# Fitting a nanobody to an N-glycosylase/DNA lyase

A protein surface that mixes oily side chains with positive charges sets a binder two tasks. It must cover the hydrocarbon, and it must avoid cutting charged groups off from water without offering them a partner. Our site, on an N-glycosylase/DNA lyase, is such a surface, built from helices and loops. The binder is a nanobody.

Every structure and outcome here is computed, and none rests on a binding measurement.

Target sequence: MRELKGVRFKKNKAKYIIEARKTFTRENEIRIKSVISSFSDSKKAREWLVKNVKGMGYKEASHFLRNIGFGEDLAILDRHILKNLRLLGVIEDIPKTLTKKRYMEIENKMRKFSRKIGIPLSHLDLLFWSKETGEIFK

Starting nanobody: EVQLVESGGGLVQAGGSLRLSCAASGSSFRLLASRWYRQAPGKQRELVASIFGDGDTIYVDSVKGRFTISRDNAENTLYLQMNSLKPEDTAVYYCWDLRRSGGLYYYWGQGTQVTVSS

Backbone model:
């Protein structure tokens, strides 16, 4: 269900699908989806992808899992999302390199914040992309 | 569009108290969180305290037990009660709101100066 109000979701979704295809052939995609279906835990599925799919980091794996409906509680920590997390005080600084340890730490902080404000994590990142978010100085 | 106006700053001697206010106007947007930040000369702006829509509060360690954040929703006003003030509390204090109306909106006030003399 949960169509995101005020978000131009279809363009972002199409872009994510195109980017995922750059990583996979059709046969590999079918095989990977079969393997992913065996996981009940999306975090474990993400670890498998990062380890077993060439060129896939945590951001790309999270994006792929989101696109197939299995990554609702995984953060996609691109530059825009990190900028908004800093502006909202969820993180103090944007790291120059996003190691596994840093990725998990920031994802956990984002998840805690999303619960405190009552907005699911997957919805929160789409709101950051909606251009309806702003900061106003007098 | 929401506008935030701080007041209540000034000069106070160490050990004294001040109560800061932040009046919000133009708001039909749902309040998700409000905060006080402060910025001392030559330093980065830092969080002081947060209050969420459910009333839950968070404080930075350096102000716990001395500062109290609160909100009067009927008056659309955020407060910071500052007791046992120290010279280290000298800064410009800013209020901040996070609100939702379709998208997310965050707003800053222009700041109010607090100066604590020894």
């Amino acid at each position: 269900m949960r169509e995101l109000k005020g978000v131009r979701f279809k363009k972002n979704k199409a872009k994510y699908i195109i980017e995922a295809r750059k990583t996979f052939t059709r046969e590999n995609e079918i095989r990977i989806k079969s393997v992913i279906s065996s996981f009940s835990d999306s975090k474990k599925a993400r670890e498998w992808l990062v380890k077993n799919v060439k060129g896939m980091g945590y951001k790309e794996a999270s994006h792929f899992l989101r696109n197939i409906g299995f990554g609702e509680d995984l953060a996609i920590l691109d530059r825009h999302i990190l900028k908004n997390l800093r502006l909202l005080g969820v993180i103090e600084d944007i790291p120059k390199t996003l190691t596994k340890k840093r990725y998990m730490e920031i994802e956990n902080k984002m998840r805690k914040f999303s619960r405190k404000i009552g907005i699911p994590l997957s919805h929160l990142d789409l709101l950051f992309w909606s251009k309806e978010t702003g900061e106003i100085f007098k | 569009e929401v506008q935030l106006v701080e007041s209540g700053g000034g000069l106070v001697q160490a050990g004294g108290s001040l109560r800061l206010s932040c009046a919000a106007s133009g708001s039909s947007f749902r309040l998700l969180a409000s905060r006080w930040y402060r910025q001392a000369p030559g330093k980065q702006r830092e969080l002081v305290a947060s209050i969420f829509g459910d009333g839950d509060t968070i404080y930075v360690d350096s102000v716990k037990g001395r500062f109290t954040i609160s909100r009067d929703n009927a008056e659309n006003t955020l407060y910071l009660q500052m007791n046992s003030l120290k010279p280290e509390d000298t800064a410009v204090y800013y209020c901040w709101d996070l609100r939702r109306s379709g998208g997310l909106y965050y707003y800053w006030g222009q700041g109010t100066q607090v100066t604590v003399s020894s």

Numbering runs sequentially along each chain, with no antibody scheme. Each step makes replacements in the working design, the best nanobody so far, and is compared with it.

## Step 1

Problem: How does R35→E + R100→L affect the predicted favourability of binding?

Solution: It drops sharply. In CDR1, R35 hydrogen-bonds to the backbone of target L88, while R100 in CDR3 rests against target I119 and L127. Glutamate cannot donate that bond, a possible cause, but the variant has no reliable modelled pose to inspect. The starting design stays.

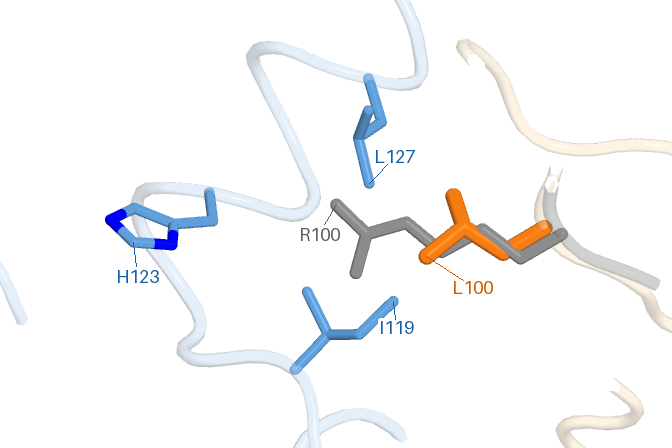
R100→L beside target I119, H123 and L127, with the old side chain gray, the new one orange and target residues blue. Only one of the repeated predictions is pictured each time, with dashes for its possible hydrogen bonds; the text goes by what most predictions agree on, which may be fewer bonds.

## Step 2

Problem: Is F52→G + S101→V a predicted upgrade?

Solution: No, it's a large downgrade, and we discard it. The CDR2 ring of F52 lies against target K116 and I117, whereas S101 only grazes target E132. Glycine removes that ring and loosens the backbone, which may explain why no convincing complex emerges, though valine could contribute.

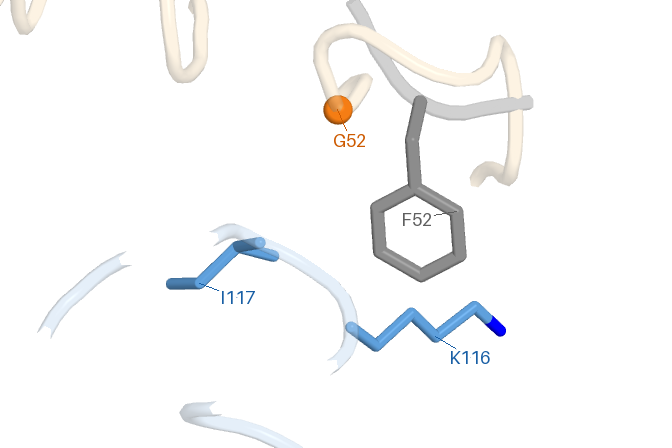
F52→G with target K116 and I117.

## Step 3

Problem: Does G53→R + D56→S leave predicted binding intact?

Solution: Yes, and it improves it greatly, giving a new working design. G53 has no steady contact, but R53 packs on target I117, and the backbones of R53 and D54 both hydrogen-bond to that of target K116. S56 gives up the aspartate's salt bridge to that lysine.

Nearby, L32 gains target I119 and F52 trades target I117 for F113, while L98 and Y106 lose their packing on target I117 and L88, respectively. A better-seated CDR2 plausibly outweighs the losses.

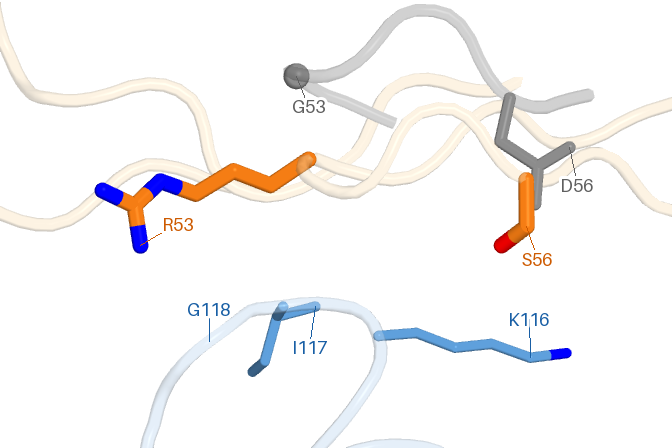
G53→R + D56→S with target K116, I117 and G118.

## Step 4

Problem: Would we expect L32→F + Y106→R to bind less well than the working design?

Solution: Yes, much weaker binding is expected, so neither is kept. L32 in CDR1 sits on target I117 and I119, and Y106 in CDR3 now touches target L87 and E135. A bulkier ring or a new charge could disturb these fits, but the pose is too uncertain to say.

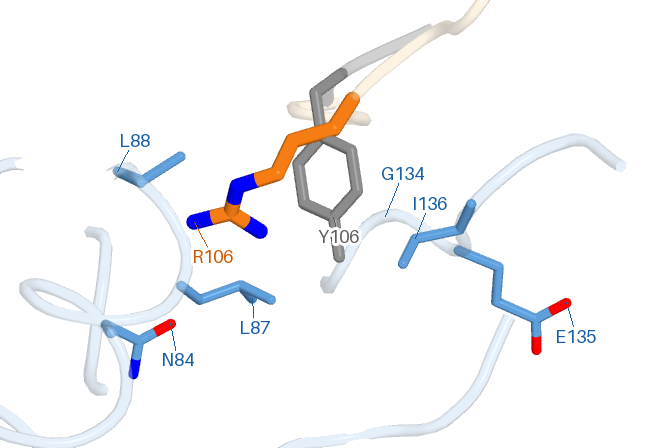
Y106→R, laid onto the earlier design's pose, with target N84, L87, L88 and G134 to I136.

## Step 5

Problem: What does D54→N + L104→P do to the predicted favourability of binding?

Solution: It falls steeply, and we drop both. D54 holds target K116 through packing and a backbone bond. L104 covers target L127 and F128 and bonds to the backbone of target G134. Proline lacks a backbone NH and leucine's reach, making it a reasonable suspect, although no dependable pose confirms this.

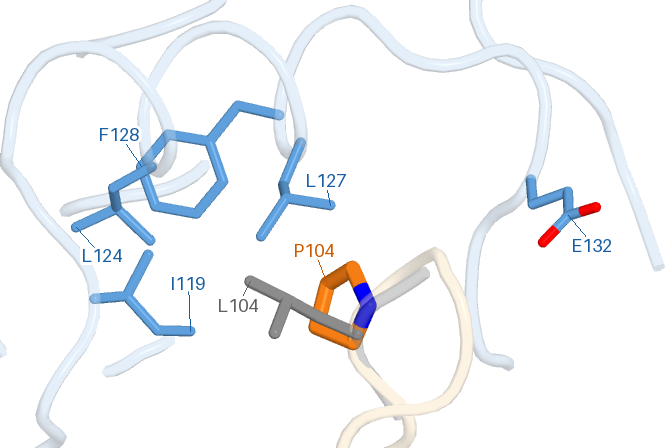
L104→P, laid onto the earlier design's pose, with target I119, L124, L127, F128 and E132.

## Step 6

Problem: Is R53→G + R100→L an upgrade for modelled binding?

Solution: No, it's a sideways move, and the working design stands. Glycine loses the backbone bond to target K116 and the packing on target I117, while leucine takes over arginine's contact with target L127. Either both changes matter little or they cancel. Leucine's acceptability here points toward R35→E as the trouble in step 1.

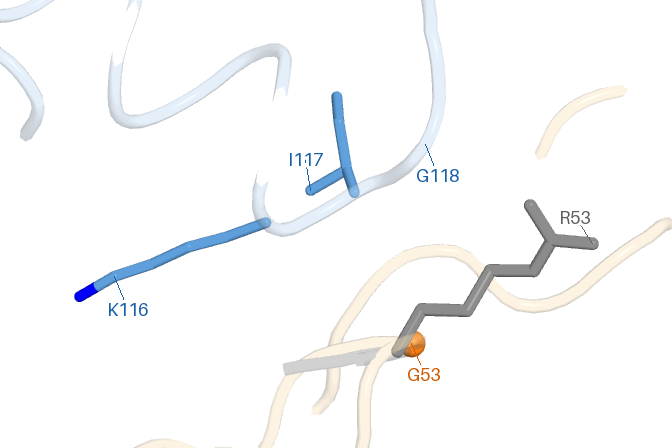
R53→G with target K116, I117 and G118.

## Step 7

Problem: Does modelled binding survive D54→W + W96→Y + S101→N?

Solution: No, it is badly impaired, and all three are discarded. A large indole replaces the aspartate against target K116, and a smaller ring replaces the CDR3 tryptophan on target L88. S101 only brushes target E132. With no trustworthy pose, the cause remains open.

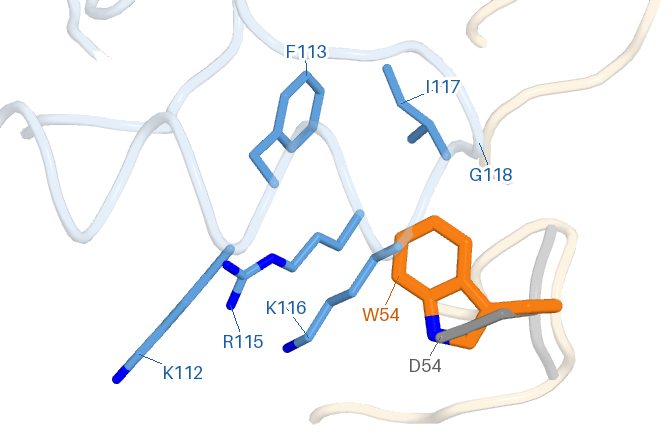
D54→W, laid onto the earlier design's pose, with target K112, F113 and R115 to G118.

## Step 8

Problem: Should we anticipate weaker binding from I58→D + Y106→S?

Solution: No, we anticipate better binding, and both are carried forward. I58 in CDR2 hardly reaches target K116, but D58 forms a salt bridge with it. S106 exchanges tyrosine's packing on target L87 and E135 for contact with target I136 and hydrogen bonds to the backbone of I136 and F137.

Elsewhere, L98 gains target L88, L104 and Y105 bond to target T133 and E132 respectively, and Q110 loses target K138. Both the charge pairing and the smaller side chain could be helping.

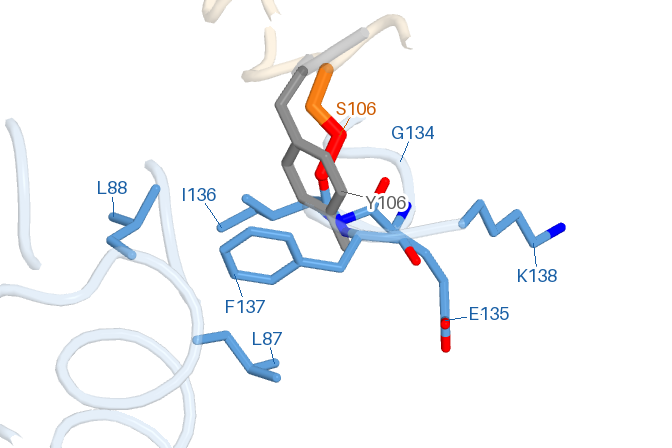
Y106→S with target L87, L88 and G134 to K138.

## Step 9

Problem: How does the computed favourability of binding respond to S28→N + A33→I + R100→L?

Solution: It goes up, and this becomes the working design. In CDR1, A33 scarcely meets target I117, whereas I33 packs on both F113 and I117. L100 keeps target L127, position 28 has no steady contact either way, and Y105 loses its bond to target E132. Extra hydrocarbon against an oily patch is an appealing explanation, but I33 is never tested alone.

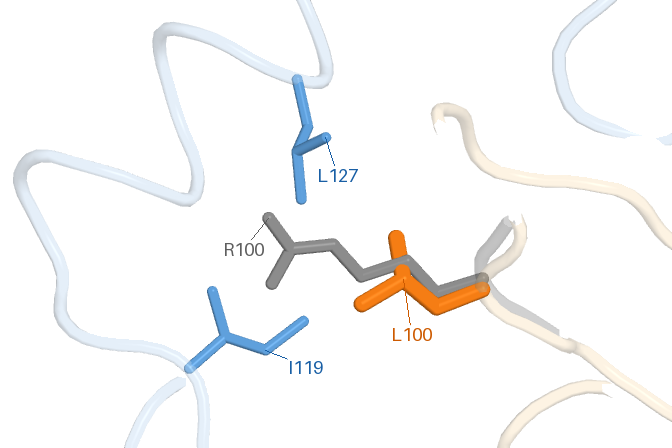
R100→L with target I119 and L127.

## Step 10

Problem: Is D58→F + L100→F + S106→F a predicted upgrade?

Solution: No, it's a major downgrade, and we set it aside. F58 loses the salt bridge to target K116, and F100 still packs on target L127. F106 presses on target I136 and F137, which S106 only skims in the current model. Added aromatic surface seems a poor exchange for the charge pair and may crowd that target loop.

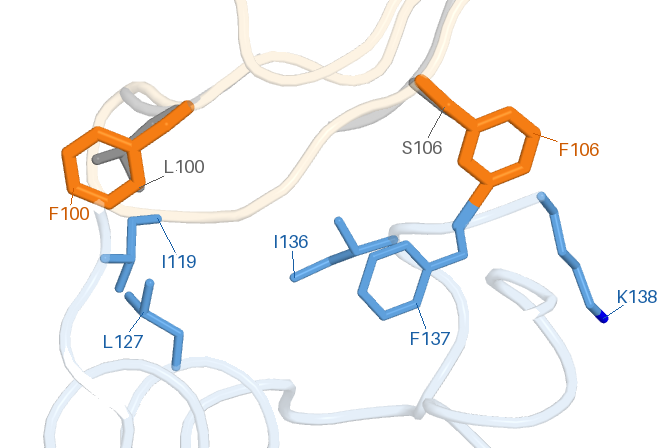
S106→F + L100→F with target I119, L127, I136, F137 and K138.

## Step 11

Problem: Does L32→Y + S106→T leave computed binding intact?

Solution: No, it impairs it severely, so neither stays. Y32 touches the same target I117 and I119 as leucine, and T106 adds packing on target F137. The contacts don't explain the loss, though tyrosine's bulk and hydroxyl may suit the isoleucines poorly.

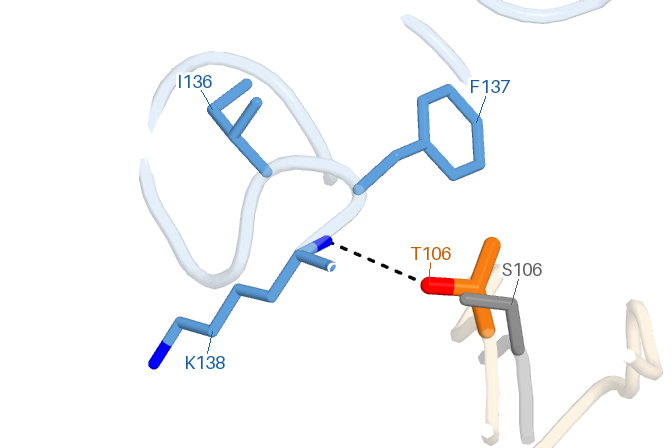
S106→T with target I136, F137 and K138.

## Step 12

Problem: Would we expect R53→D + W96→Y to bind less well?

Solution: Yes, weaker binding is expected, and the working design holds. D53 preserves the backbone bond to target K116 and the packing on I117, and R30 gains a bond to that isoleucine's backbone. W96, however, covers target L88 and F137, while Y96 only grazes L88 and I136. The smaller ring is the more visible suspect.

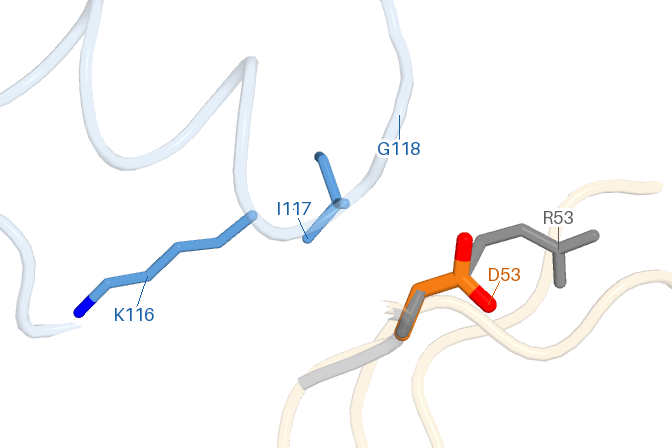
R53→D with target K116, I117 and G118.

## Step 13

Problem: How is the predicted favourability of binding affected by D54→E + D58→F?

Solution: It goes down, and we keep neither. E54 maintains aspartate's contacts with target K116, but F58 again forfeits the salt bridge. Bonds gained from L104 to target G134 and from Y105 to target E132 apparently fail to compensate.

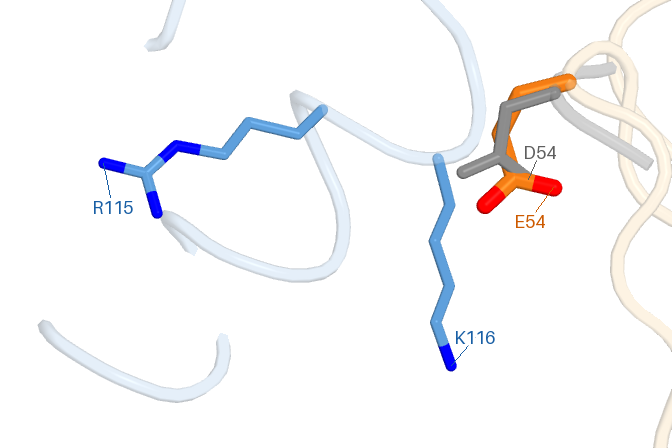
D54→E with target R115 and K116.

## Step 14

Problem: Is R53→I + D58→P an upgrade for predicted binding?

Solution: No, it's a downgrade and is left behind. I53 still packs on target I117, now joined by F52, but loses the backbone bond to target K116. P58 has no steady contact. The lysine thus loses both a backbone partner and its salt bridge, a likely source of the decline.

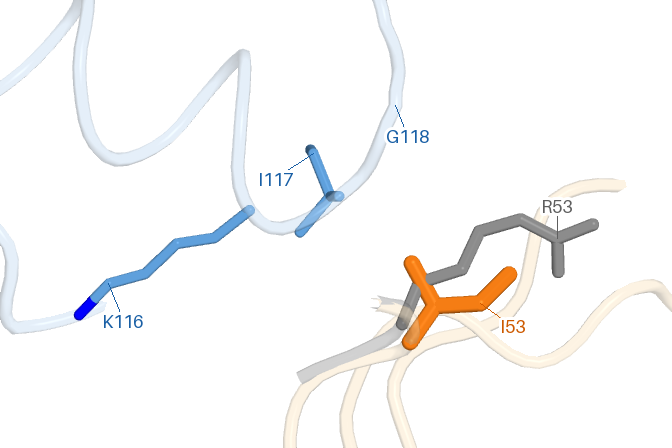
R53→I with target K116, I117 and G118.

## Step 15

Problem: Does S56→E + S106→L preserve modelled binding?

Solution: No, it weakens it greatly, and we pass it over. E56 turns serine's glancing contact with target K116 into packing and a salt bridge, but D58 loses its own bridge, so the lysine merely changes partners. L106 packs on target F137, where the extra bulk may be unwelcome.

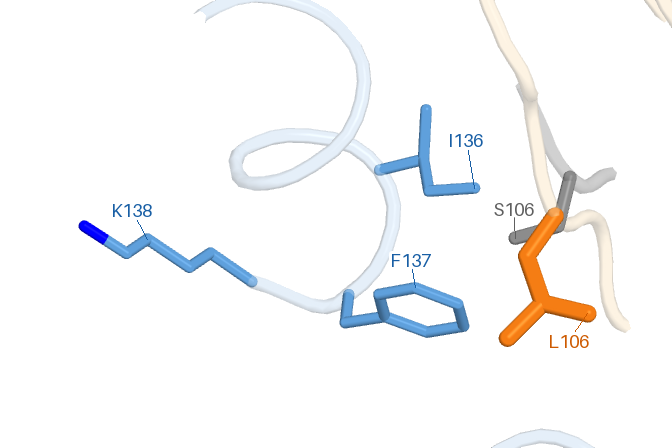
S106→L with target I136, F137 and K138.

## Step 16

Problem: Do we anticipate poorer binding from F52→A + D54→E + S106→Y?

Solution: Yes, far poorer binding is anticipated, so nothing changes. The pose shifts: A52 retains target K116 but loses F113, E54 loses the backbone bond to K116, and Y106 lands on target G134. I33 gains target K116, but R53 lets go of both K116 and I117. Since E54 keeps its contacts in step 13, the missing ring or the restored tyrosine more likely drives the shift.

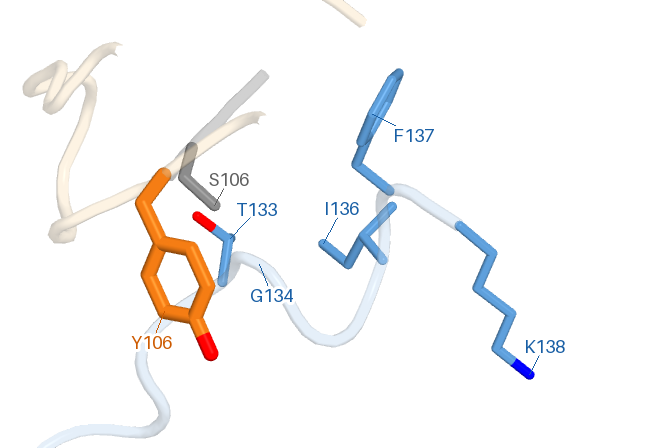
S106→Y with target T133, G134, I136, F137 and K138.

## Step 17

Problem: What happens to the computed favourability of binding with L32→Y + S106→N?

Solution: It drops a long way, and both are discarded. Y32 again touches target I117 and I119, while N106 packs on target I136 and bonds to its backbone. These contacts offer no explanation. Tyrosine is shared with step 11, but so is the loss of serine.

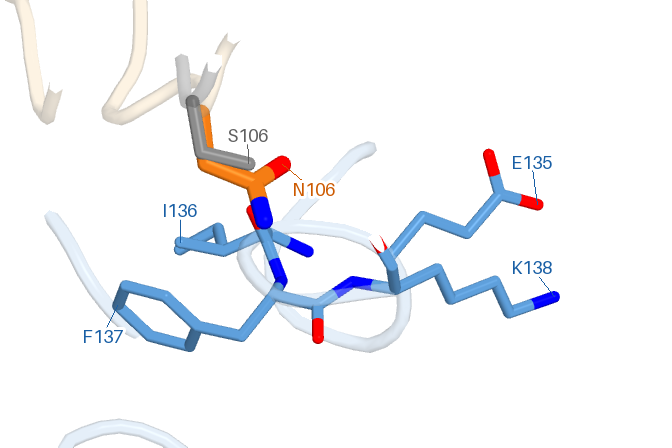
S106→N with target E135, I136, F137 and K138.

## Step 18

Problem: Is R35→Y + R53→Y a predicted upgrade?

Solution: No, it's a large downgrade, and the working design remains. Y35 still bonds to the backbone of target L88. Y53 keeps arginine's contacts with target K116 and I117 and adds G118. No lost contact accounts for the result, though two positive charges disappear and two rigid rings must be accommodated.

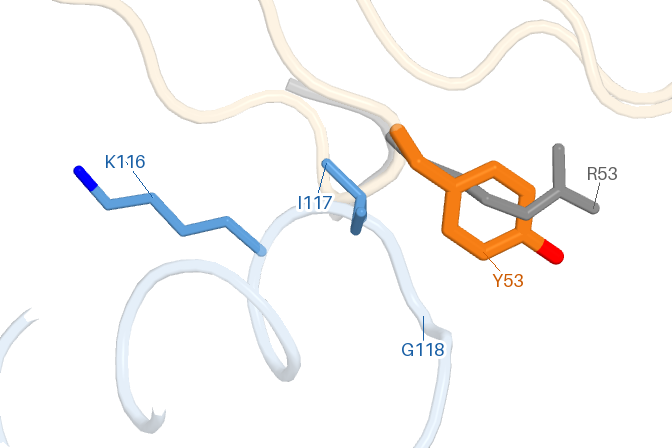
R53→Y with target K116, I117 and G118.

## The resulting design

The overall best comes from step 9 and carries S28→N + A33→I + G53→R + D56→S + I58→D + R100→L + Y106→S. It has a confidently modelled interface and is predicted to bind far better than the start.

Final nanobody: EVQLVESGGGLVQAGGSLRLSCAASGSNFRLLISRWYRQAPGKQRELVASIFRDGSTDYVDSVKGRFTISRDNAENTLYLQMNSLKPEDTAVYYCWDLRLSGGLYSYWGQGTQVTVSS

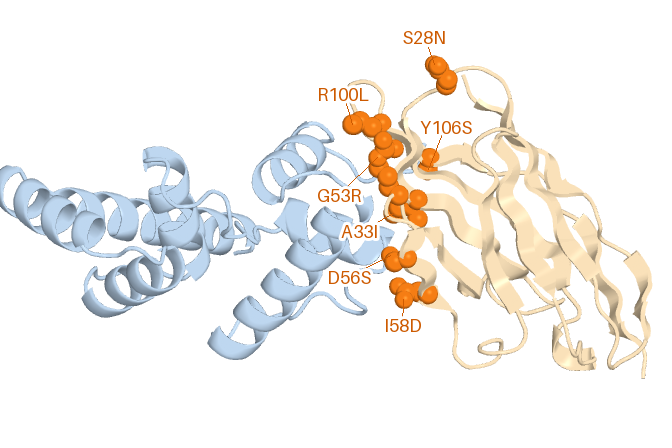
The whole final complex, with the target pale blue, the binder pale orange and side chains that differ from the start as orange spheres.

## What this target wants

Because replacements come in groups, individual preferences are inferences. The predictions favor hydrophobic cover, with binder L32, I33 and F52 over target F113, I117 and I119. Binder W96 covers target L88 and F137, and L100 meets target L127, as does L104, which also reaches F128.

They also favor polar anchors. Target K116 takes a salt bridge from binder D58 and backbone bonds from positions 53 and 54, which need not depend on one particular side chain. Binder R35 and R30 bond to the backbones of target L88 and G118. Beside the target's terminal loop, a small serine at binder position 106 is favored.

The predictions argue against variants that shrink binder F52 or W96, put a ring at 32 or proline at 104, replace R35 or D58, or enlarge S106, even when the substitute appears to make more contact.